# Side-chain requirements of an antibody Fv modelled against an Activator of Hsp90 ATPase 1 family protein

This site on an Activator of Hsp90 ATPase 1 family protein mixes aromatic and small aliphatic side chains with amides and carboxylates. A binder must cover the nonpolar surface while leaving polar groups either solvated or paired.

Target sequence: MYSTLRYTLESNGTTYENDNINASLLVELISNLELQEFVVLQPSELVEGSMYMQAAALEEPGQMVAEIRLQEGEDGFRHYSCRTTDTTGIIQWFLDYWGKQQLPQLESWQDITHEFD

Starting Fv: VH: QVQLVQSGAEVKKPGASVKVSCKASGYTFTIDFINWVRQAPGQGLEWMGWINASNGKTNYAQKVQGRVTMTADTSTSTAYMDLRSLRSDDTAVYYCARQVIFANSVLVGVWGQGTTVTVSS VL: DIVMTQTPLSLSVTPGQPASISCKSSQSIVESDGYTYLYWYLQKPGQPPQLLIYKVSKRASGVPDRFSGSGSGTDFTLKISRVEAEDVGIYYCMQLKDKRITFGQGTKVEIK

Structure prediction before any mutation:
Amino acid sequence: MYSTLRYTLESNGTTYENDNINASLLVELISNLELQEFVVLQPSELVEGSMYMQAAALEEPGQMVAEIRLQEGEDGFRHYSCRTTDTTGIIQWFLDYWGKQQLPQLESWQDITHEFD
Amino acid sequence: QVQLVQSGAEVKKPGASVKVSCKASGYTFTIDFINWVRQAPGQGLEWMGWINASNGKTNYAQKVQGRVTMTADTSTSTAYMDLRSLRSDDTAVYYCARQVIFANSVLVGVWGQGTTVTVSS
Amino acid sequence: DIVMTQTPLSLSVTPGQPASISCKSSQSIVESDGYTYLYWYLQKPGQPPQLLIYKVSKRASGVPDRFSGSGSGTDFTLKISRVEAEDVGIYYCMQLKDKRITFGQGTKVEIK
């Protein structure tokens, strides 16, 4: 049972190809996000319907945001956002998404799809 | 590395149309917007609009509304800007630029090399 | 749309001296999220614009620390602490609010 699924990771203009992505890198980049910085993690195929996961630091001290985009129909999507102070939780969501192809539980996340109209 | 590569220079007559291409590489084309910006000779930068590469939604500057169509082809990671009913004052260098859309982290940093469009009789 | 006004429109600087460029918006460009999406670009002759500063004060990757941005609300400033020959070109401020973009007129920086 071998996956051909590949990921790319972008952080502030630097792109890491699949073979250069590892758990240490995800921890390092997310732990050290500064204001206006971000990471984007994208699979080569949908992961449980998800097109990508991303995270950024917010201006409020200790606040971060994680976001996930799900494909909806052929040409649409839903976009969910979660603001939190739990950086370790965000790191775990990324590790699960990358390493296990598992999504966060989205029930408490805010649907912000309308912001992309 | 993130890169946008545009199609070559065009010479057109008034009343014609032009379609400029912008091919993205080194990132996931469908997560972001592509902006189009033009610059007439000796003048400043003028925003023309953007396209959301994932869903094809657009927002056009008022000056070009009705004459421009922006499209995206996700299978080739290429954005297009089609400007119709060309006039001599449409002579400009046309740029595409990547807009990363992510909550409170909007970055417009990577630009194409530019495409010169000359409109003359 | 929001008008961005740059001053001066032209600046002639002795190498090693500071330069300062003002950008003023016709209305507040603070978004409902509390952030200000104000950018500075340098366009060198024959080249596309290159990003210097984003979100008022953050330097883009590879931009020297002699470039700094500041401001709030409607008043923004780009400073170059010591102008070098490679800094010649046209500087633009750009705002992004309500999903729409406008540029300042540009400031041409030349070496004396």

All structures and outcomes here are computed from modelled interfaces, and none is measured. Binder residues are prefixed HC (heavy chain) or LC (light chain) and numbered sequentially along each chain; unprefixed residues are the target's. Each step is made on, and compared with, the baseline, meaning the best design so far.

## 1. HC p.Ile31Trp

The HC p.Ile31Trp variant's predicted affinity is lower than the baseline's. HC Ile31, in CDR-H1, rests against target Tyr52, whereas the variant cannot be placed reliably on the target. The indole may be too large for this space.

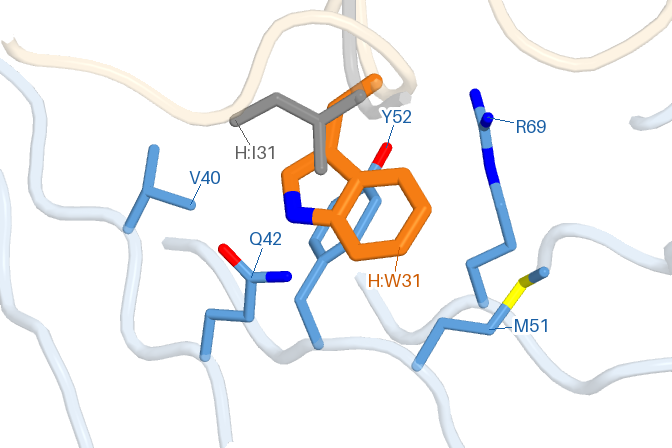
HC p.Ile31Trp, with the old side chain gray, the new one orange, and target residues including Val40 and Tyr52 blue. Throughout, dashed lines are the polar contacts of just the one model drawn; some don't hold up in repeat predictions, and the text doesn't count them.

## 2. HC p.Phe102Lys

With HC p.Phe102Lys, computed affinity decreases. HC Phe102, in CDR-H3, contacts target Phe38, Gln54, Ala55, Ala56, Val65 and Glu67; lysine yields no dependable binding geometry. Burying a charge on this largely nonpolar strand surface is probably costly, even near Glu67.

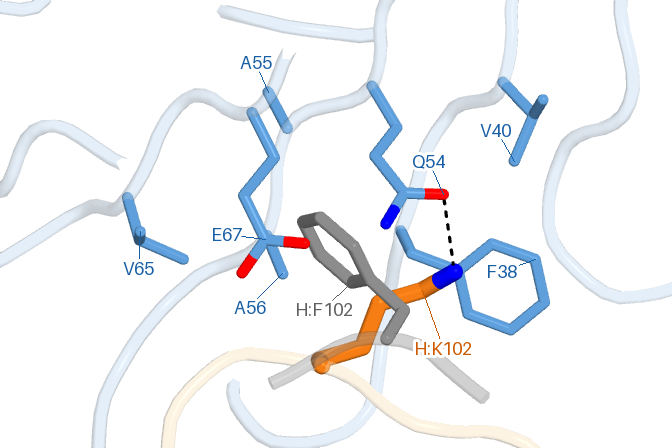
HC p.Phe102Lys with target Phe38, Ala56 and Glu67.

## 3. LC p.Tyr35Leu

According to the prediction, LC p.Tyr35Leu makes the binder about as good at holding the target. The CDR-L1 tyrosine lies against target Glu59, which leucine only grazes, suggesting that this contact contributes little. The baseline keeps tyrosine.

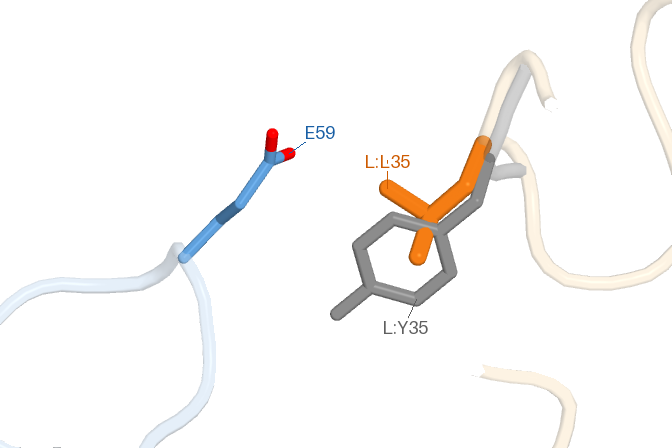
LC p.Tyr35Leu beside target Glu59, with the old binder overlaid on the new pose.

## 4. HC p.Ser54Arg

HC p.Ser54Arg is expected to leave the Fv binding less tightly. HC Ser54, in CDR-H2, sits against target Phe77, but with arginine the arrangement of the complex is uncertain. A long, charged side chain may not fit beside that ring.

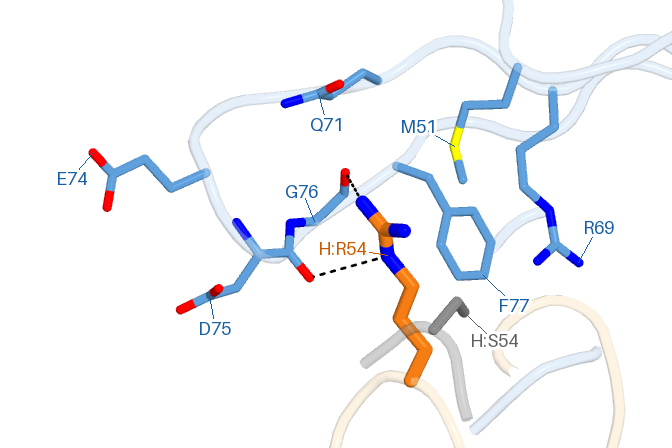
HC p.Ser54Arg with target Arg69, Asp75 and Phe77.

## 5. HC p.Ser54Ala

Compared with the baseline, HC p.Ser54Ala has higher modelled affinity, and it is carried forward. Alanine keeps the Phe77 contact, plausibly without the cost of desolvating a hydroxyl. Elsewhere, HC Val2 meets Gly13 and LC Lys58 settles against Leu35 and Glu59, while HC Phe102 leaves Val65.

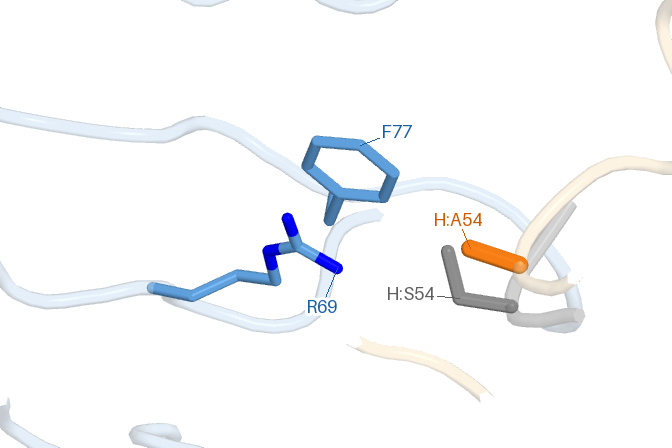
HC p.Ser54Ala with target Arg69 and Phe77.

## 6. HC p.Tyr27Arg and HC p.Asn52Tyr

With HC p.Tyr27Arg and HC p.Asn52Tyr together, predicted affinity decreases sharply. In the baseline, HC Tyr27 (CDR-H1) brushes Glu10 and HC Asn52 (CDR-H2) hydrogen-bonds to the Phe116 backbone. The variant has no trustworthy placement. Losing that bond may matter, but neither mutation is tested alone.

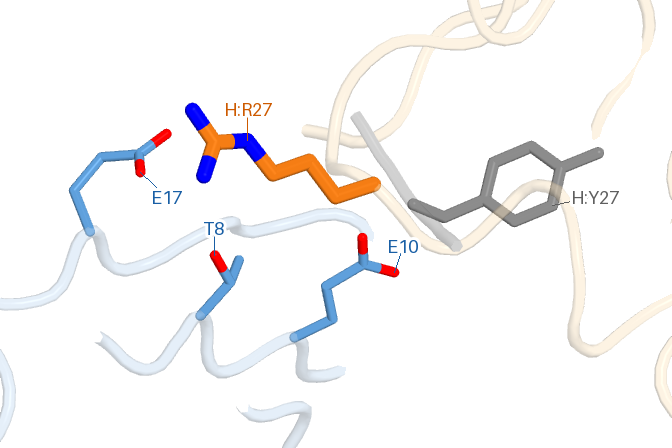
HC p.Tyr27Arg with target Thr8, Glu10 and Glu17.

## 7. HC p.Phe102Ile

By prediction, HC p.Phe102Ile makes the binder better at holding the target, and it joins the baseline. Both side chains contact Phe38, Gln54, Ala55 and Ala56, so the contacts alone do not explain the gain. The compact, β-branched shape may fit this patch more closely.

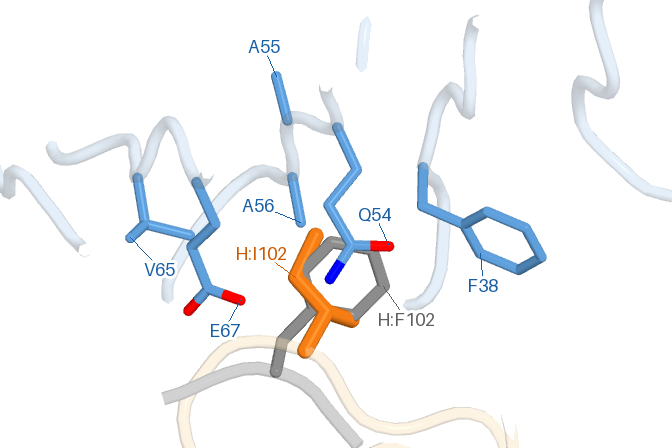
HC p.Phe102Ile with target Phe38, Gln54, Ala55 and Ala56.

## 8. HC p.Ile31Leu

HC p.Ile31Leu is predicted to loosen binding. Isoleucine touches both Val40 and Tyr52 in this baseline; leucine reaches only Tyr52, so the branch position may matter. Contacts of HC Trp50 with Asp117 and LC Lys58 with Glu59 also lapse, the latter including a salt bridge, although LC Tyr35 gains a hydrogen bond to the Glu59 backbone.

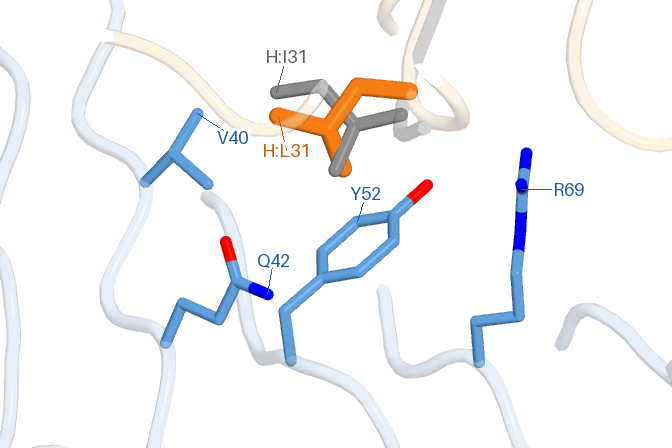
HC p.Ile31Leu with target Val40 and Tyr52.

## 9. HC p.Ile31Pro

The HC p.Ile31Pro variant's computed affinity is below the baseline's. Proline likewise keeps Tyr52 and loses Val40, and its ring may constrain the loop. HC Leu107 gains Phe38, while HC Trp50 leaves Asp117 and LC Lys99 no longer rests on Glu115. Isoleucine stays.

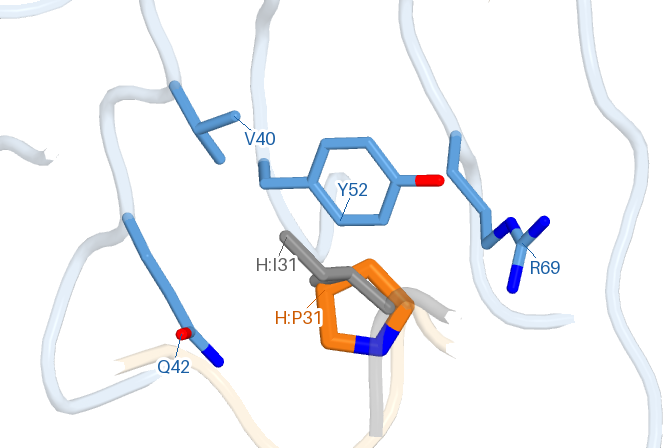
HC p.Ile31Pro with target Val40 and Tyr52.

## 10. HC p.Ile102Gln

With HC p.Ile102Gln, modelled affinity falls steeply. Isoleucine's packing against Phe38 and Gln54 to Ala56 gives way to a poorly defined complex. The amide would presumably shed water here without finding adequate hydrogen-bond partners.

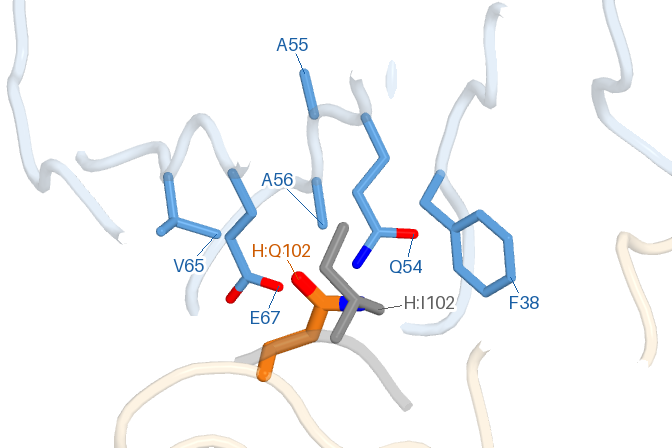
HC p.Ile102Gln with target Phe38, Gln54 and Ala56.

## 11. HC p.Ile102His

According to the prediction, HC p.Ile102His makes the binder far worse at holding the target. No credible arrangement replaces isoleucine's contacts around Phe38. Because phenylalanine can be accommodated here, the imidazole's polarity is a likelier cause than its size.

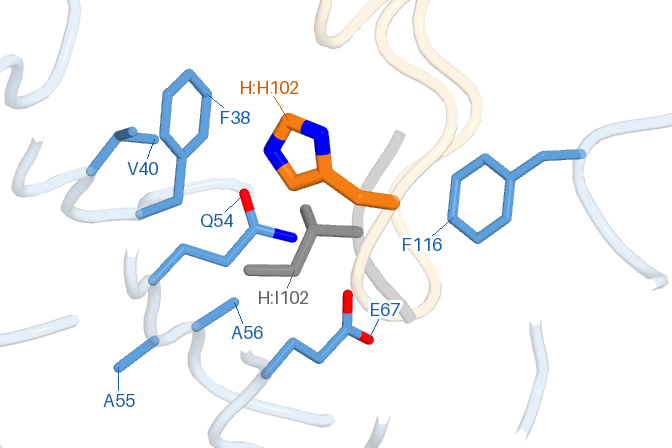
HC p.Ile102His with target Phe38, Gln54 and Glu67.

## 12. HC p.Ile102Leu

HC p.Ile102Leu is expected to leave the Fv less tightly bound. Leucine retains Phe38, Gln54 and Ala56 but exchanges Ala55 for Glu67, and LC Lys99 loses a hydrogen bond to the Glu115 backbone. Since the two residues are isomers, shape appears to matter alongside hydrophobicity. Isoleucine is retained.

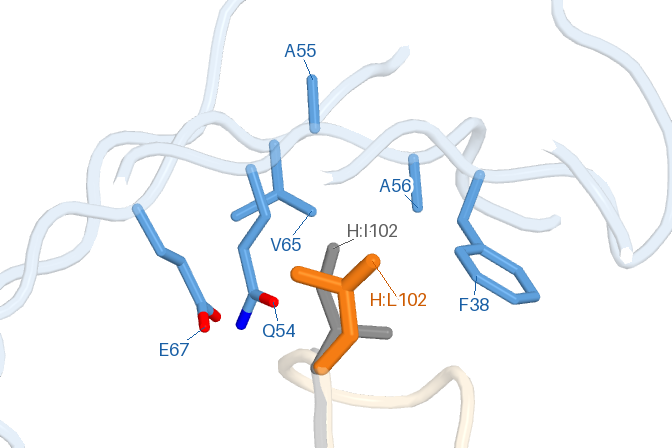
HC p.Ile102Leu with target Phe38, Ala55 and Glu67.

## 13. HC p.Ser105Leu

The HC p.Ser105Leu variant's predicted affinity is far higher, making it the new baseline. The CDR-H3 serine has no persistent target contact, whereas leucine reaches Phe38 and Ala56, probably burying more of the patch that HC Ile102 occupies. HC Val2 also gains Glu10. The improvement comes despite HC Trp50 leaving Asp117 and the HC Ile101 backbone losing its hydrogen bond to Gln54.

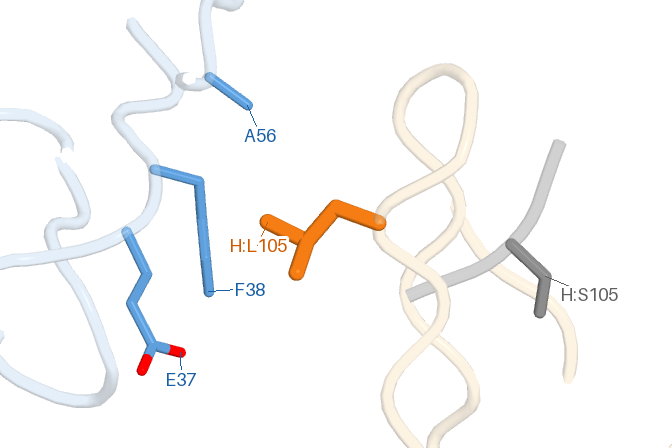
HC p.Ser105Leu with target Glu37, Phe38 and Ala56, the old binder overlaid on the new pose.

## 14. LC p.Lys58Leu

With LC p.Lys58Leu, computed affinity increases, and the mutation is kept. Both CDR-L2 side chains lie against Glu59, so the contacts leave the gain unexplained. Lysine forms no salt bridge there in the preceding baseline, which may make its charge dispensable.

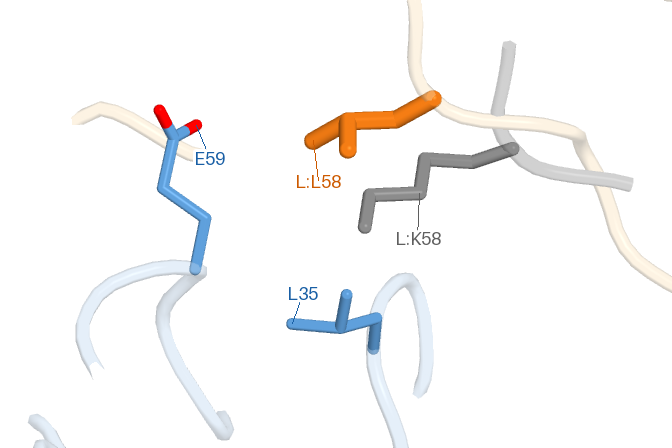
LC p.Lys58Leu with target Leu35 and Glu59.

## 15. HC p.Leu107Ile

As modelled, HC p.Leu107Ile makes the binder no appreciably better or worse at holding the target. Either isomer contacts Gln36 from CDR-H3, although LC Tyr35 loses its packing against Glu59. This position appears tolerant of branching, and the baseline keeps leucine.

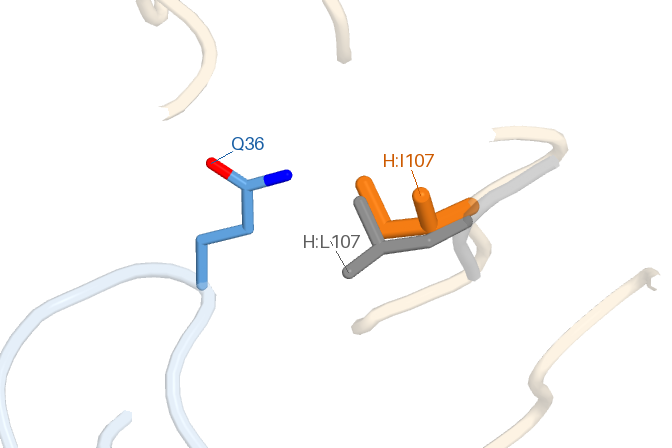
HC p.Leu107Ile with target Gln36.

## 16. HC p.Thr28Ile and HC p.Arg98Tyr

Together, HC p.Thr28Ile and HC p.Arg98Tyr are predicted to weaken binding. HC Thr28 (CDR-H1) touches and hydrogen-bonds to Gln42, and HC Arg98 (CDR-H3) forms a salt bridge with Glu10; neither replacement holds a contact. HC Gln1, HC Tyr27 and HC Ile31 gain contacts, while HC Val2 loses packing against Glu10 and Gly13, and HC Leu105 against Phe38. The lost polar pairs are a plausible cause, but their shares cannot be separated.

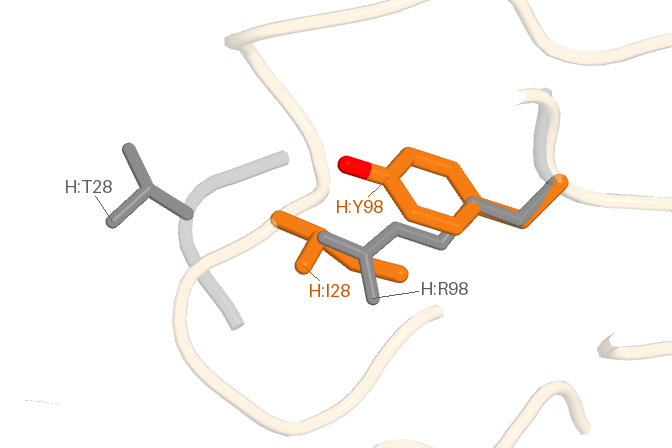
HC p.Thr28Ile and HC p.Arg98Tyr, with the old binder overlaid on the new pose.

## 17. HC p.Phe29Leu and HC p.Ala53Pro

With HC p.Phe29Leu and HC p.Ala53Pro, predicted affinity is higher than the baseline's, and both are kept. Neither position steadily touches the target before or after. HC Asn55 gains a hydrogen bond to the Phe116 backbone, while HC Ile31 loses Val40. An indirect adjustment of CDR-H1 or CDR-H2 is possible, though neither mutation can be credited alone.

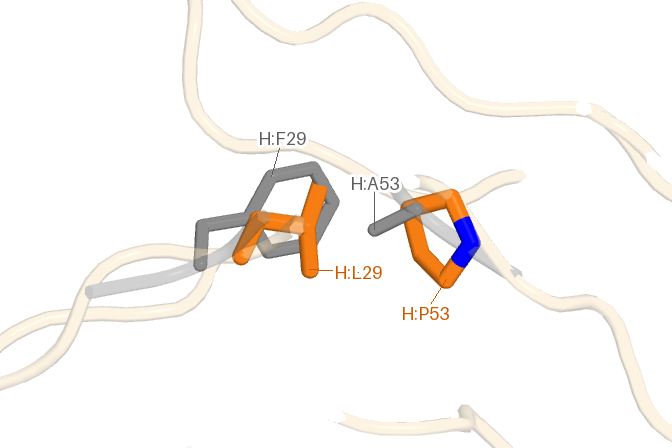
HC p.Phe29Leu and HC p.Ala53Pro, with no target residue near enough to be drawn.

## Final design and site preferences

The best design combines HC p.Phe29Leu, HC p.Ala53Pro, HC p.Ser54Ala, HC p.Phe102Ile, HC p.Ser105Leu and LC p.Lys58Leu. Its interface is modelled with confidence, and its predicted binding is far better than the starting Fv's.

Final Fv: VH: QVQLVQSGAEVKKPGASVKVSCKASGYTLTIDFINWVRQAPGQGLEWMGWINPANGKTNYAQKVQGRVTMTADTSTSTAYMDLRSLRSDDTAVYYCARQVIIANLVLVGVWGQGTTVTVSS VL: DIVMTQTPLSLSVTPGQPASISCKSSQSIVESDGYTYLYWYLQKPGQPPQLLIYKVSLRASGVPDRFSGSGSGTDFTLKISRVEAEDVGIYYCMQLKDKRITFGQGTKVEIK

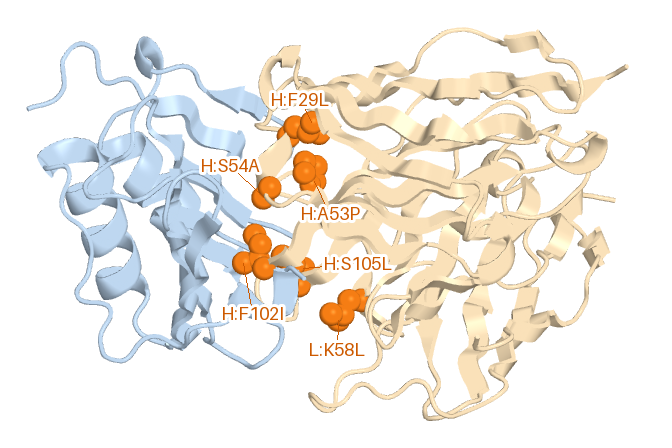
The final complex, with the target pale blue, the binder pale orange and side chains differing from the start as orange spheres.

The predictions favor aliphatic CDR-H3 side chains around target Phe38 and Ala56: isoleucine at HC 102 and leucine at HC 105, which finally lies against Gln36 and Phe38. They also favor isoleucine at HC 31 against Tyr52, a small nonpolar residue at HC 54 against Phe77, leucine over lysine at LC 58, and the noncontacting pair HC Leu29 and HC Pro53.

Around this packing, they favor keeping the polar links of HC Thr28 to Gln42, HC Arg98 to Glu10 and HC Asn52 to the Phe116 backbone, although the evidence comes only from paired mutations. They disfavor polar or charged residues at HC 102, arginine at HC 54, and tryptophan or proline at HC 31. Even leucine is a poorer predicted substitute for isoleucine at HC 31 and HC 102, whereas HC 107 accepts either.